Client: The target is a bacterial guanine deaminase, an enzyme that converts guanine to xanthine.

Its sequence is: MIVLGGEIIGEGWNRVIATRDPTAHGEMVAVRDACRRIGNNGLQGCVLYTSGQPCPMCLGAIYWARIERVFYGFGTRDAAGIGFDDHFIYEQLARPAEQRAIPEIPLLRAEALEILEAFAADPGRVRY

My starting minibinder, 63 residues long, is: SKEELFKKQREKVEEALKSSLKAAESSSGSSSEEAAEAVIENLSEEVIKAILEFFKAEIDLDF

Backbone model:
């Protein structure tokens, strides 16, 4: 659950199987619910309470949302003991990119960089 | 139901946090922001017990 100033502003539980969405972890559902309720894409000053340590995906969402603090019960190694991949994914992210199980291959860097530089130079661009 | 228990335990955490926040604001004369930070940095026994029951309900709902 996500709390701001002692009030619950976002909630959810795991919906991966129910919605056929591999990203629908309880933390992801709660972050989306909170943003929808407050009408914003930031959760500054909010605290997340969750029973399990966030996986890398959920932790990334927590950082993007600017959540101030996370309280959790069991860790990713505890979850690995019952068959969850959270610990494995953290191990993959700690490796150099070329050593990861999923290949990450650059393509057309120079061409993509030209487009990015043109975007960065545009004073009318959308900012996040 | 498991969903009803989850929502109930979540509400109990909210109640405990609000109680701790009111106590922090009254005793210190601090701003609301300072009181909120103090509560989060030093969770009371009441808040910890409520969080435990919430974690139990969440785990039971997830598994």

What is the site like?

Consultant: It spans strands and loops of the target, mixing nonpolar and aromatic residues such as Met1, Trp13, Tyr49 and Phe71 with polar ones such as Glu11, Ser51 and Arg69. All structures and outcomes here are computed predictions, with nothing measured in a lab. Residues belong to the binder unless I assign them to the target.

Client: What happens with R10W, I40V and F55Y?

Consultant: This variant is predicted to be harmful. In helix 1, Trp10 gives up arginine's salt bridge to target Glu11 and lies against target Met1, Val3 and Tyr49. In helix 2, the shorter Val40 loses target Val47, Arg69 and Phe71. Tyr55, in helix 3, gains a hydrogen bond to the target's Gly73 backbone, but the binder shifts, and Glu3 and Phe6 leave target Trp13.

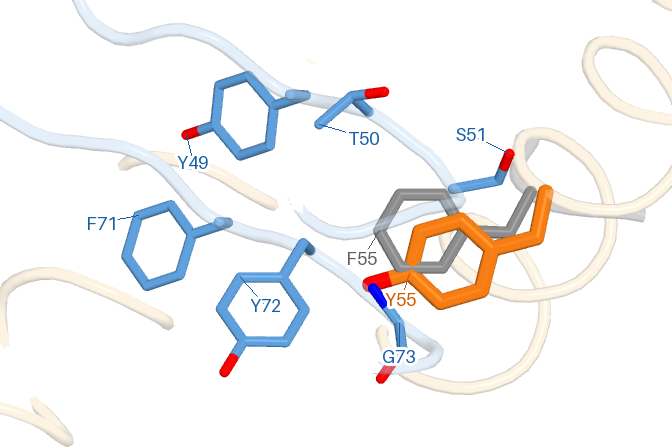
F55Y near target Thr50, Ser51 and Gly73, with the old side chain gray, the new one orange and target residues blue. The close-ups each come from a single predicted structure, whose polar contacts are dashed; the text counts only contacts that most of the models share.

Client: And E3S, E37Q and F54I?

Consultant: The predicted effect is strongly negative. The binder cannot be placed reliably, so its new contacts are unknown. Previously, Phe54 rests against target Met1 and Tyr49, and Glu3 against target Trp13. Disturbing these may outweigh any relief from removing Glu37's charge near target Glu68.

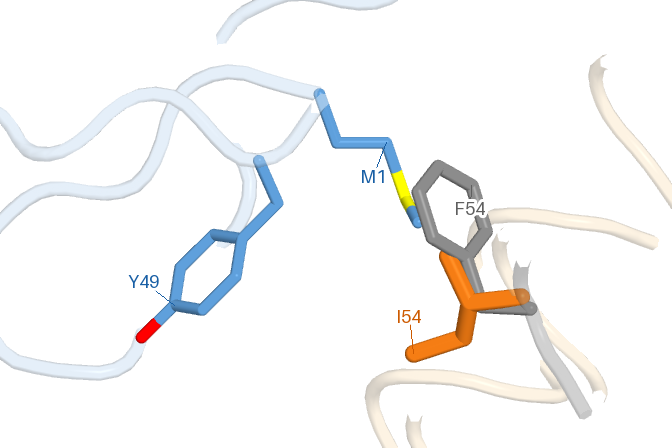
F54I beside target Met1 and Tyr49.

Client: What about F6Y and K7M?

Consultant: They are expected to help, and this variant becomes the working design, the base for further replacements. Tyr6 keeps an aromatic ring against target Trp13, and its hydroxyl allows a hydrogen bond to the target's Gly12 backbone. Met7 reaches target Glu11, whereas lysine has no steady partner, although Arg10 loses target Met1. Either replacement could supply the gain.

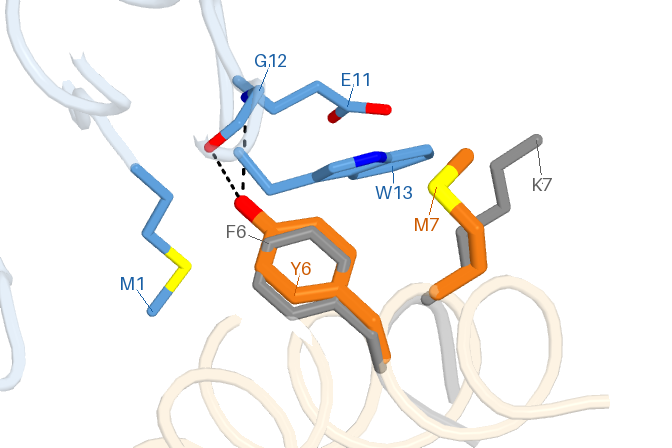
F6Y and K7M with target Glu11, Gly12 and Trp13.

Client: How do M7K, S26A and S30L fare?

Consultant: They are predicted to be very harmful, leaving no dependable binding arrangement. Met7 touches target Glu11 in the working design, while Ser26 in helix 1 and Ser30 in a loop have no stable target contact. The contacts do not explain so large a drop.

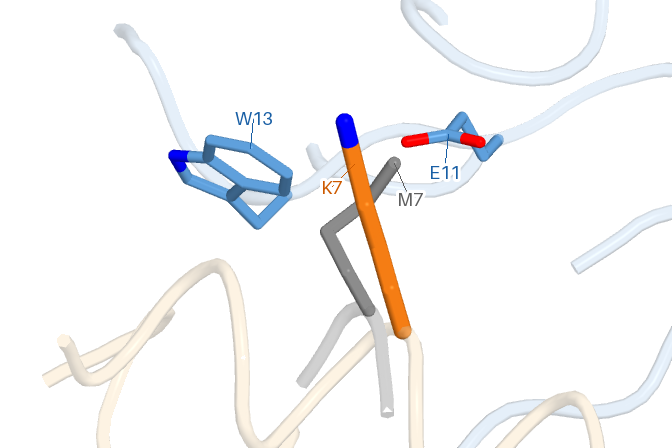
M7K beside target Glu11 and Trp13.

Client: What do L21I, I40D and D62N do?

Consultant: The predicted effect is positive, and all three join the working design. Asn62 in helix 3 turns a faint contact into a hydrogen bond with the target's Asn14 backbone, a plausible source of the gain. Asp40 stays against target Arg69, but gives up target Val47 and Phe71 and sits near the like-charged target Glu68. Ile21 only grazes the surface, and Phe63 loses target Ile82. A favorable set need not be favorable in every part.

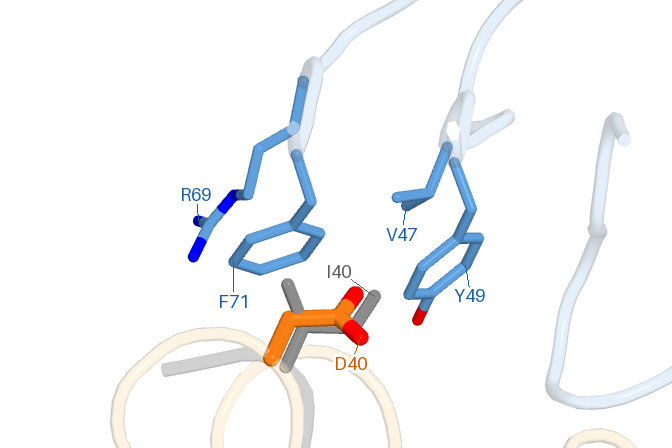
I40D among target Val47, Arg69 and Phe71.

Client: Suppose the replacements are E3D, M7Q and E58A.

Consultant: That is expected to hurt badly. Glu58 in helix 3 hydrogen-bonds to both the backbone and side chain of target Ser51, which alanine's methyl group cannot do. The shorter Asp3 hardly reaches target Trp13, and Gln7 loses target Glu11. Loosening two helices at once probably contributes.

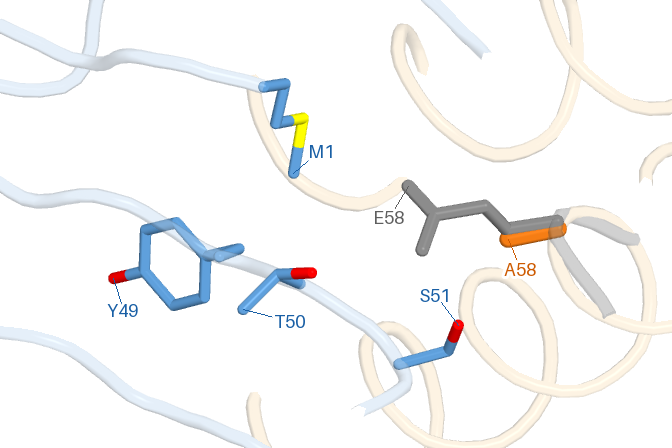
E58A near target Thr50 and Ser51.

Client: And E41T with E58K?

Consultant: This pair is predicted to be very harmful. Lys58 lies against target Thr50 and Ser51 without glutamate's hydrogen bonds, suggesting that this spot needs an acceptor, which lysine's side chain lacks. However, Thr41 also forfeits a salt bridge to target Arg69, and Asp40 leaves that arginine, so helix 2 may share the blame.

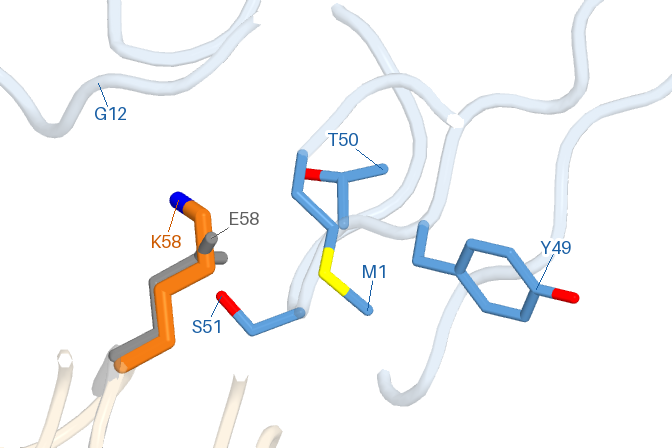
E58K beside target Tyr49, Thr50 and Ser51.

Client: What comes of F55I, N62I and F63Q?

Consultant: The predicted effect is strongly negative, with no trustworthy placement of the binder. The variant removes the Phe55 ring that covers target Thr50, Ser51, Tyr72 and Gly73, and the Phe63 ring that meets target Phe84. Isoleucine also lacks Asn62's amide for bonding to target Asn14. Any of these losses could matter.

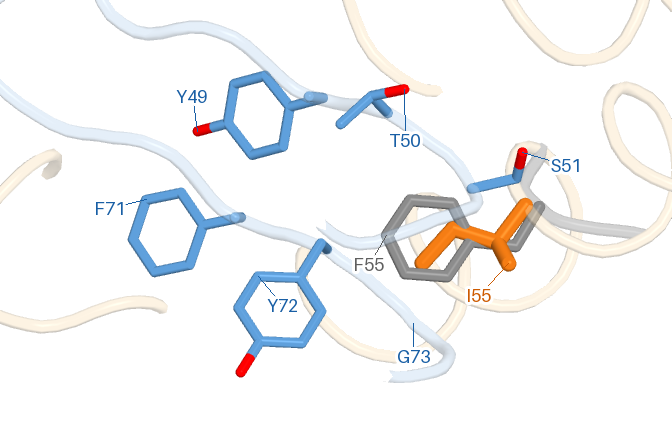
F55I among target Thr50, Ser51, Tyr72 and Gly73.

Client: How about Y6M, D40I and L61I?

Consultant: They are expected to hurt greatly. Ile40 recovers target Val47 and Phe71, but Met6 loses tyrosine's contacts with target Gly12 and Trp13, and Ile61 only skims that tryptophan. Leu17, Lys18 and Leu43 also shed contacts. Restored nonpolar contact on helix 2 apparently cannot offset these losses.

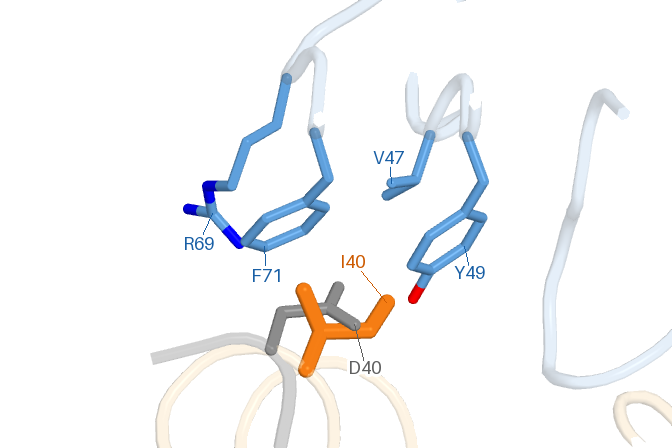
D40I with target Val47, Arg69 and Phe71.

Client: What about R10A, E14Q and L61V?

Consultant: They are predicted to be helpful and enter the working design. Ala10 surrenders the salt bridge to target Glu11, and Tyr6 now touches that residue in place of Met7. Gln14 keeps the hydrogen bond to the target's Ile8 backbone while removing a negative charge beside target Glu7, which may ease repulsion. Val61 still meets target Trp13, and Asn62 settles against target Asn14. The individual contributions cannot be separated.

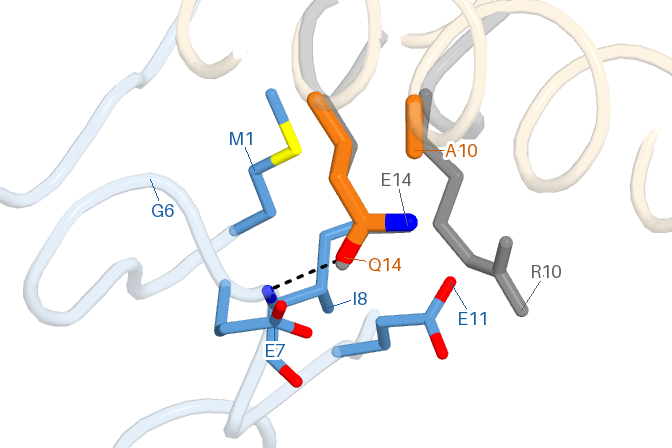
E14Q and R10A near target Glu7, Ile8 and Glu11.

Client: And Q9H, V39A and L43P?

Consultant: The predicted effect is negative. Pro43 keeps the loop's contact with target Phe71, and positions 9 and 39 have no lasting target contact before or after. Asp40 moves away from target Glu68 and Arg69. The smaller Ala39 might weaken the binder's own packing, but the contacts offer no clear cause.

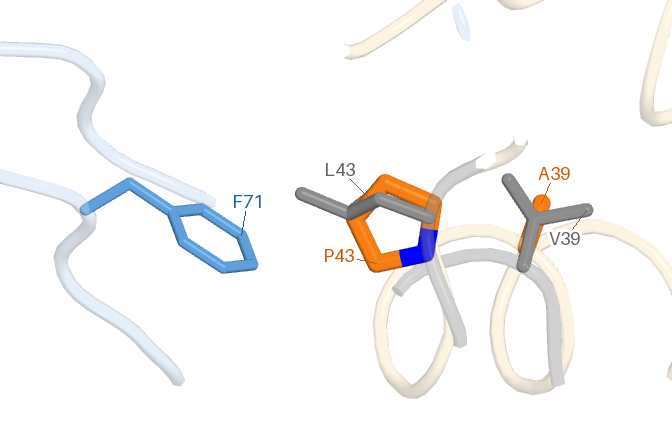
L43P and V39A with target Phe71.

Client: What do M7K and A24L do?

Consultant: They are predicted to be harmless, with no gain, so the working design stays. Lys7 lies against target Trp13 as Met7 now does, and position 24 remains off the interface. Methionine therefore looks dispensable here, perhaps because lysine also offers a long hydrocarbon stretch.

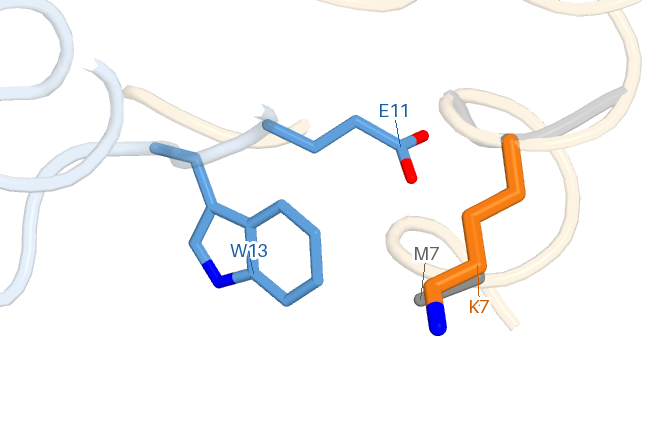
M7K near target Glu11 and Trp13.

Client: How does a variant with S30L, A36I and L43P compare?

Consultant: Its predicted effect is neutral, and it is not carried forward. Ile36 in helix 2 makes fuller contact with target Gly5, Pro43 retains target Phe71, and Leu30 stays clear. Leu17 gains target Val3, while Asp40 trades target Arg69 for target Val47. Added contact does not automatically improve a design.

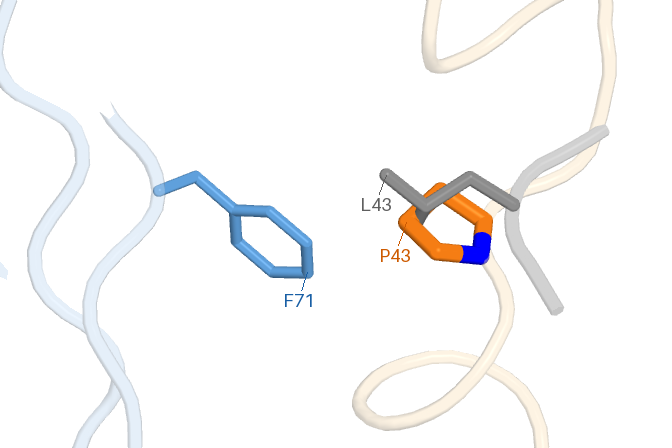
L43P beside target Phe71.

Client: What about A10F, K18R and E58S?

Consultant: They are expected to hurt severely, and no reliable complex emerges. Phe10 may crowd the space by target Met1, Ile8 and Glu11, which alanine only brushes. Arg18 keeps the charge but changes the shape of the lysine that pairs with target Glu7. Ser58 may be too short to reproduce glutamate's bonds to target Ser51.

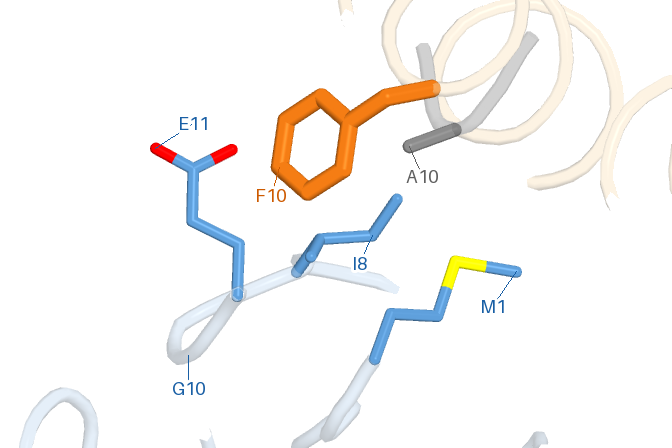
A10F among target Met1, Ile8 and Glu11.

Client: And M7K, E25M and A36I?

Consultant: This variant is predicted to be harmless but no better, leaving the working design unchanged. Lys7 again keeps target Trp13, Ile36 meets target Gly5, and position 25 has no steady partner either way. Even a new salt bridge from Glu37 to target Arg69 brings no net benefit.

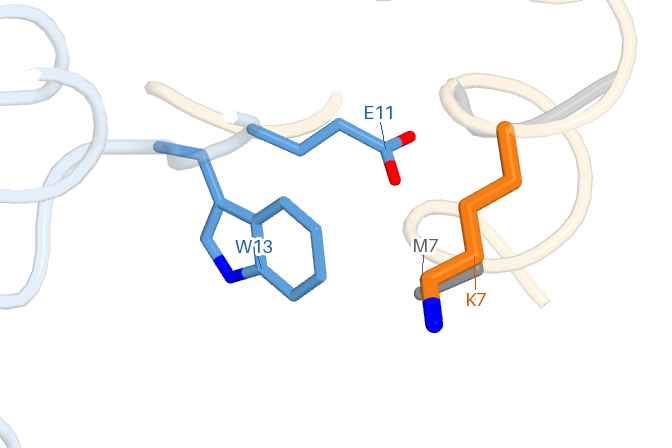
M7K with target Glu11 and Trp13.

Client: What happens with E3L and E41Y?

Consultant: The pair is predicted to be harmful. Leu3 preserves the contact with target Trp13. Tyr41 hydrogen-bonds to target Arg69, which Glu41 now scarcely reaches, and Asp40 gains a salt bridge there. Tyr6 does lose target Glu11, but these mostly favorable-looking contacts do not explain the decline.

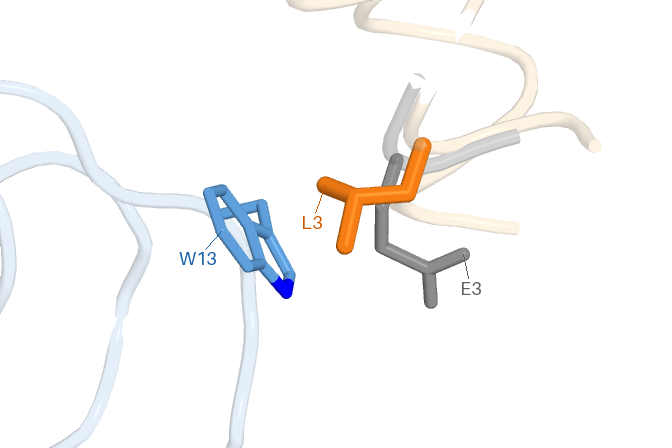
E3L beside target Trp13.

Client: How about E3R, Y6F and F54Y?

Consultant: They are expected to hurt. Arg3 still touches target Trp13 but brings positive charge near target Arg15, and Phe6 lacks the hydroxyl that bonds to target Gly12. These costs may outweigh Tyr54's new hydrogen bond to the target's Met1 backbone.

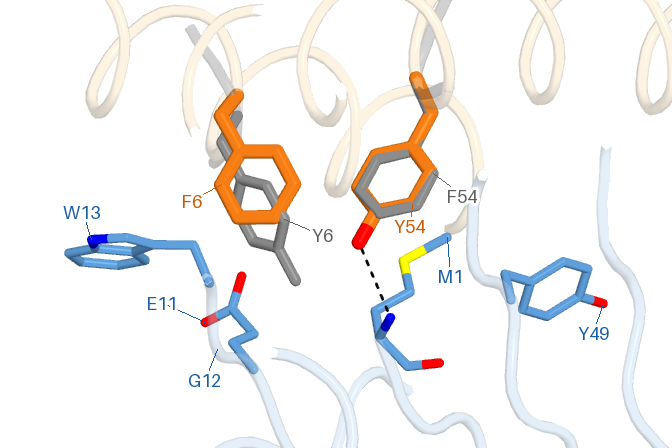
Y6F and F54Y with target Met1, Gly12, Trp13 and Tyr49.

Client: And Y6W, L17S and N62L?

Consultant: The predicted effect is strongly negative, and the binder's position becomes uncertain. Tryptophan is bulkier than Tyr6 and lacks its hydroxyl. Ser17 removes a nonpolar side chain from target Gly6 and Tyr49, and leucine cannot copy Asn62's side-chain hydrogen bonding. Each is a plausible cause.

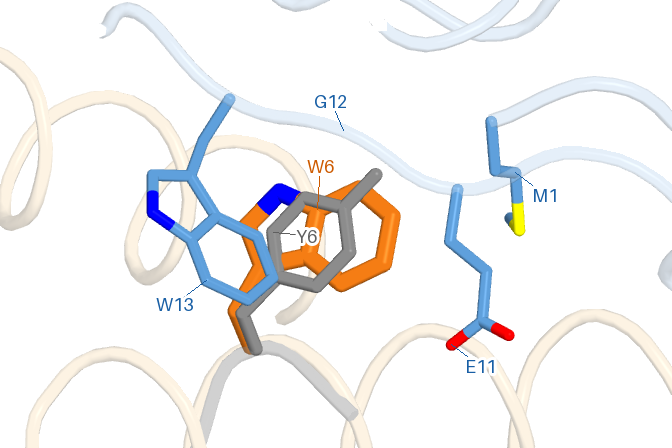
Y6W near target Glu11, Gly12 and Trp13.

Client: What do Y6E, E41D and L43F do?

Consultant: They are predicted to be very harmful, with no credible docked arrangement. Glu6 removes the ring beside target Trp13 and would put an acid near target Glu11, probably a poor match. Shortening Glu41 near target Arg69 or enlarging Leu43 against target Phe71 may also contribute.

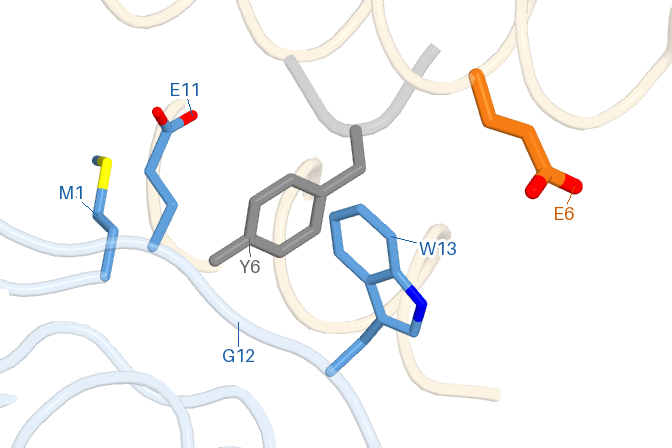
Y6E, with the variant laid onto the working design's pose, near target Glu11, Gly12 and Trp13.

Client: Which design comes out best overall?

Consultant: The working design carrying F6Y, K7M, R10A, E14Q, L21I, I40D, L61V and D62N. It is predicted to be far better than the start, with a confidently modelled interface.

Its sequence is: SKEELYMKQAEKVQEALKSSIKAAESSSGSSSEEAAEAVDENLSEEVIKAILEFFKAEIDVNF

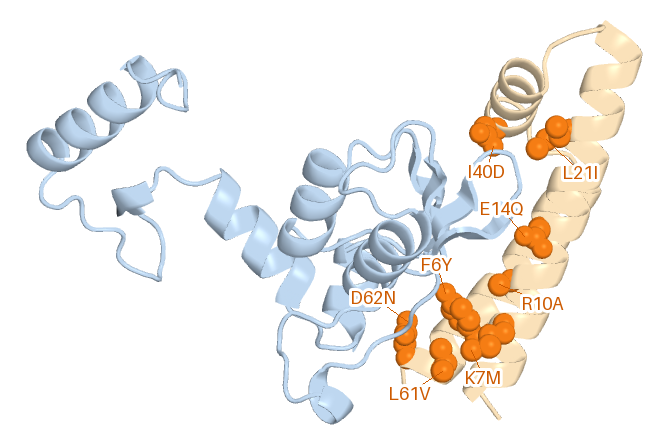
The whole final complex, with the target pale blue, the binder pale orange and side chains that differ from the start as orange spheres.

Client: So what does this target want from a binder?

Consultant: The predictions favor nonpolar contact combined with hydrogen bonds to the target's backbone, though grouped replacements make each preference an inference. On helix 1, that means tyrosine at 6 for target Gly12 and Trp13, glutamine at 14 for target Ile8 alongside a small residue at 10, leucine at 17 for target Tyr49, and lysine at 18 for target Glu7.

On helix 3 and its tail, they favor phenylalanines at 54, 55 and 63, valine at 61 against target Trp13, glutamate at 58 for target Ser51, and asparagine at 62 for target Asn14. Positions 7, 36 and 43 tolerate some variation, and extra bonds to target Arg69 bring no evident reward.

The predictions argue against large aromatics at 10, a small polar residue at 17, and stripping the rings from 54 or 55. Above all, they favor keeping Tyr6 and Glu58, since every variant that replaces either is expected to hurt.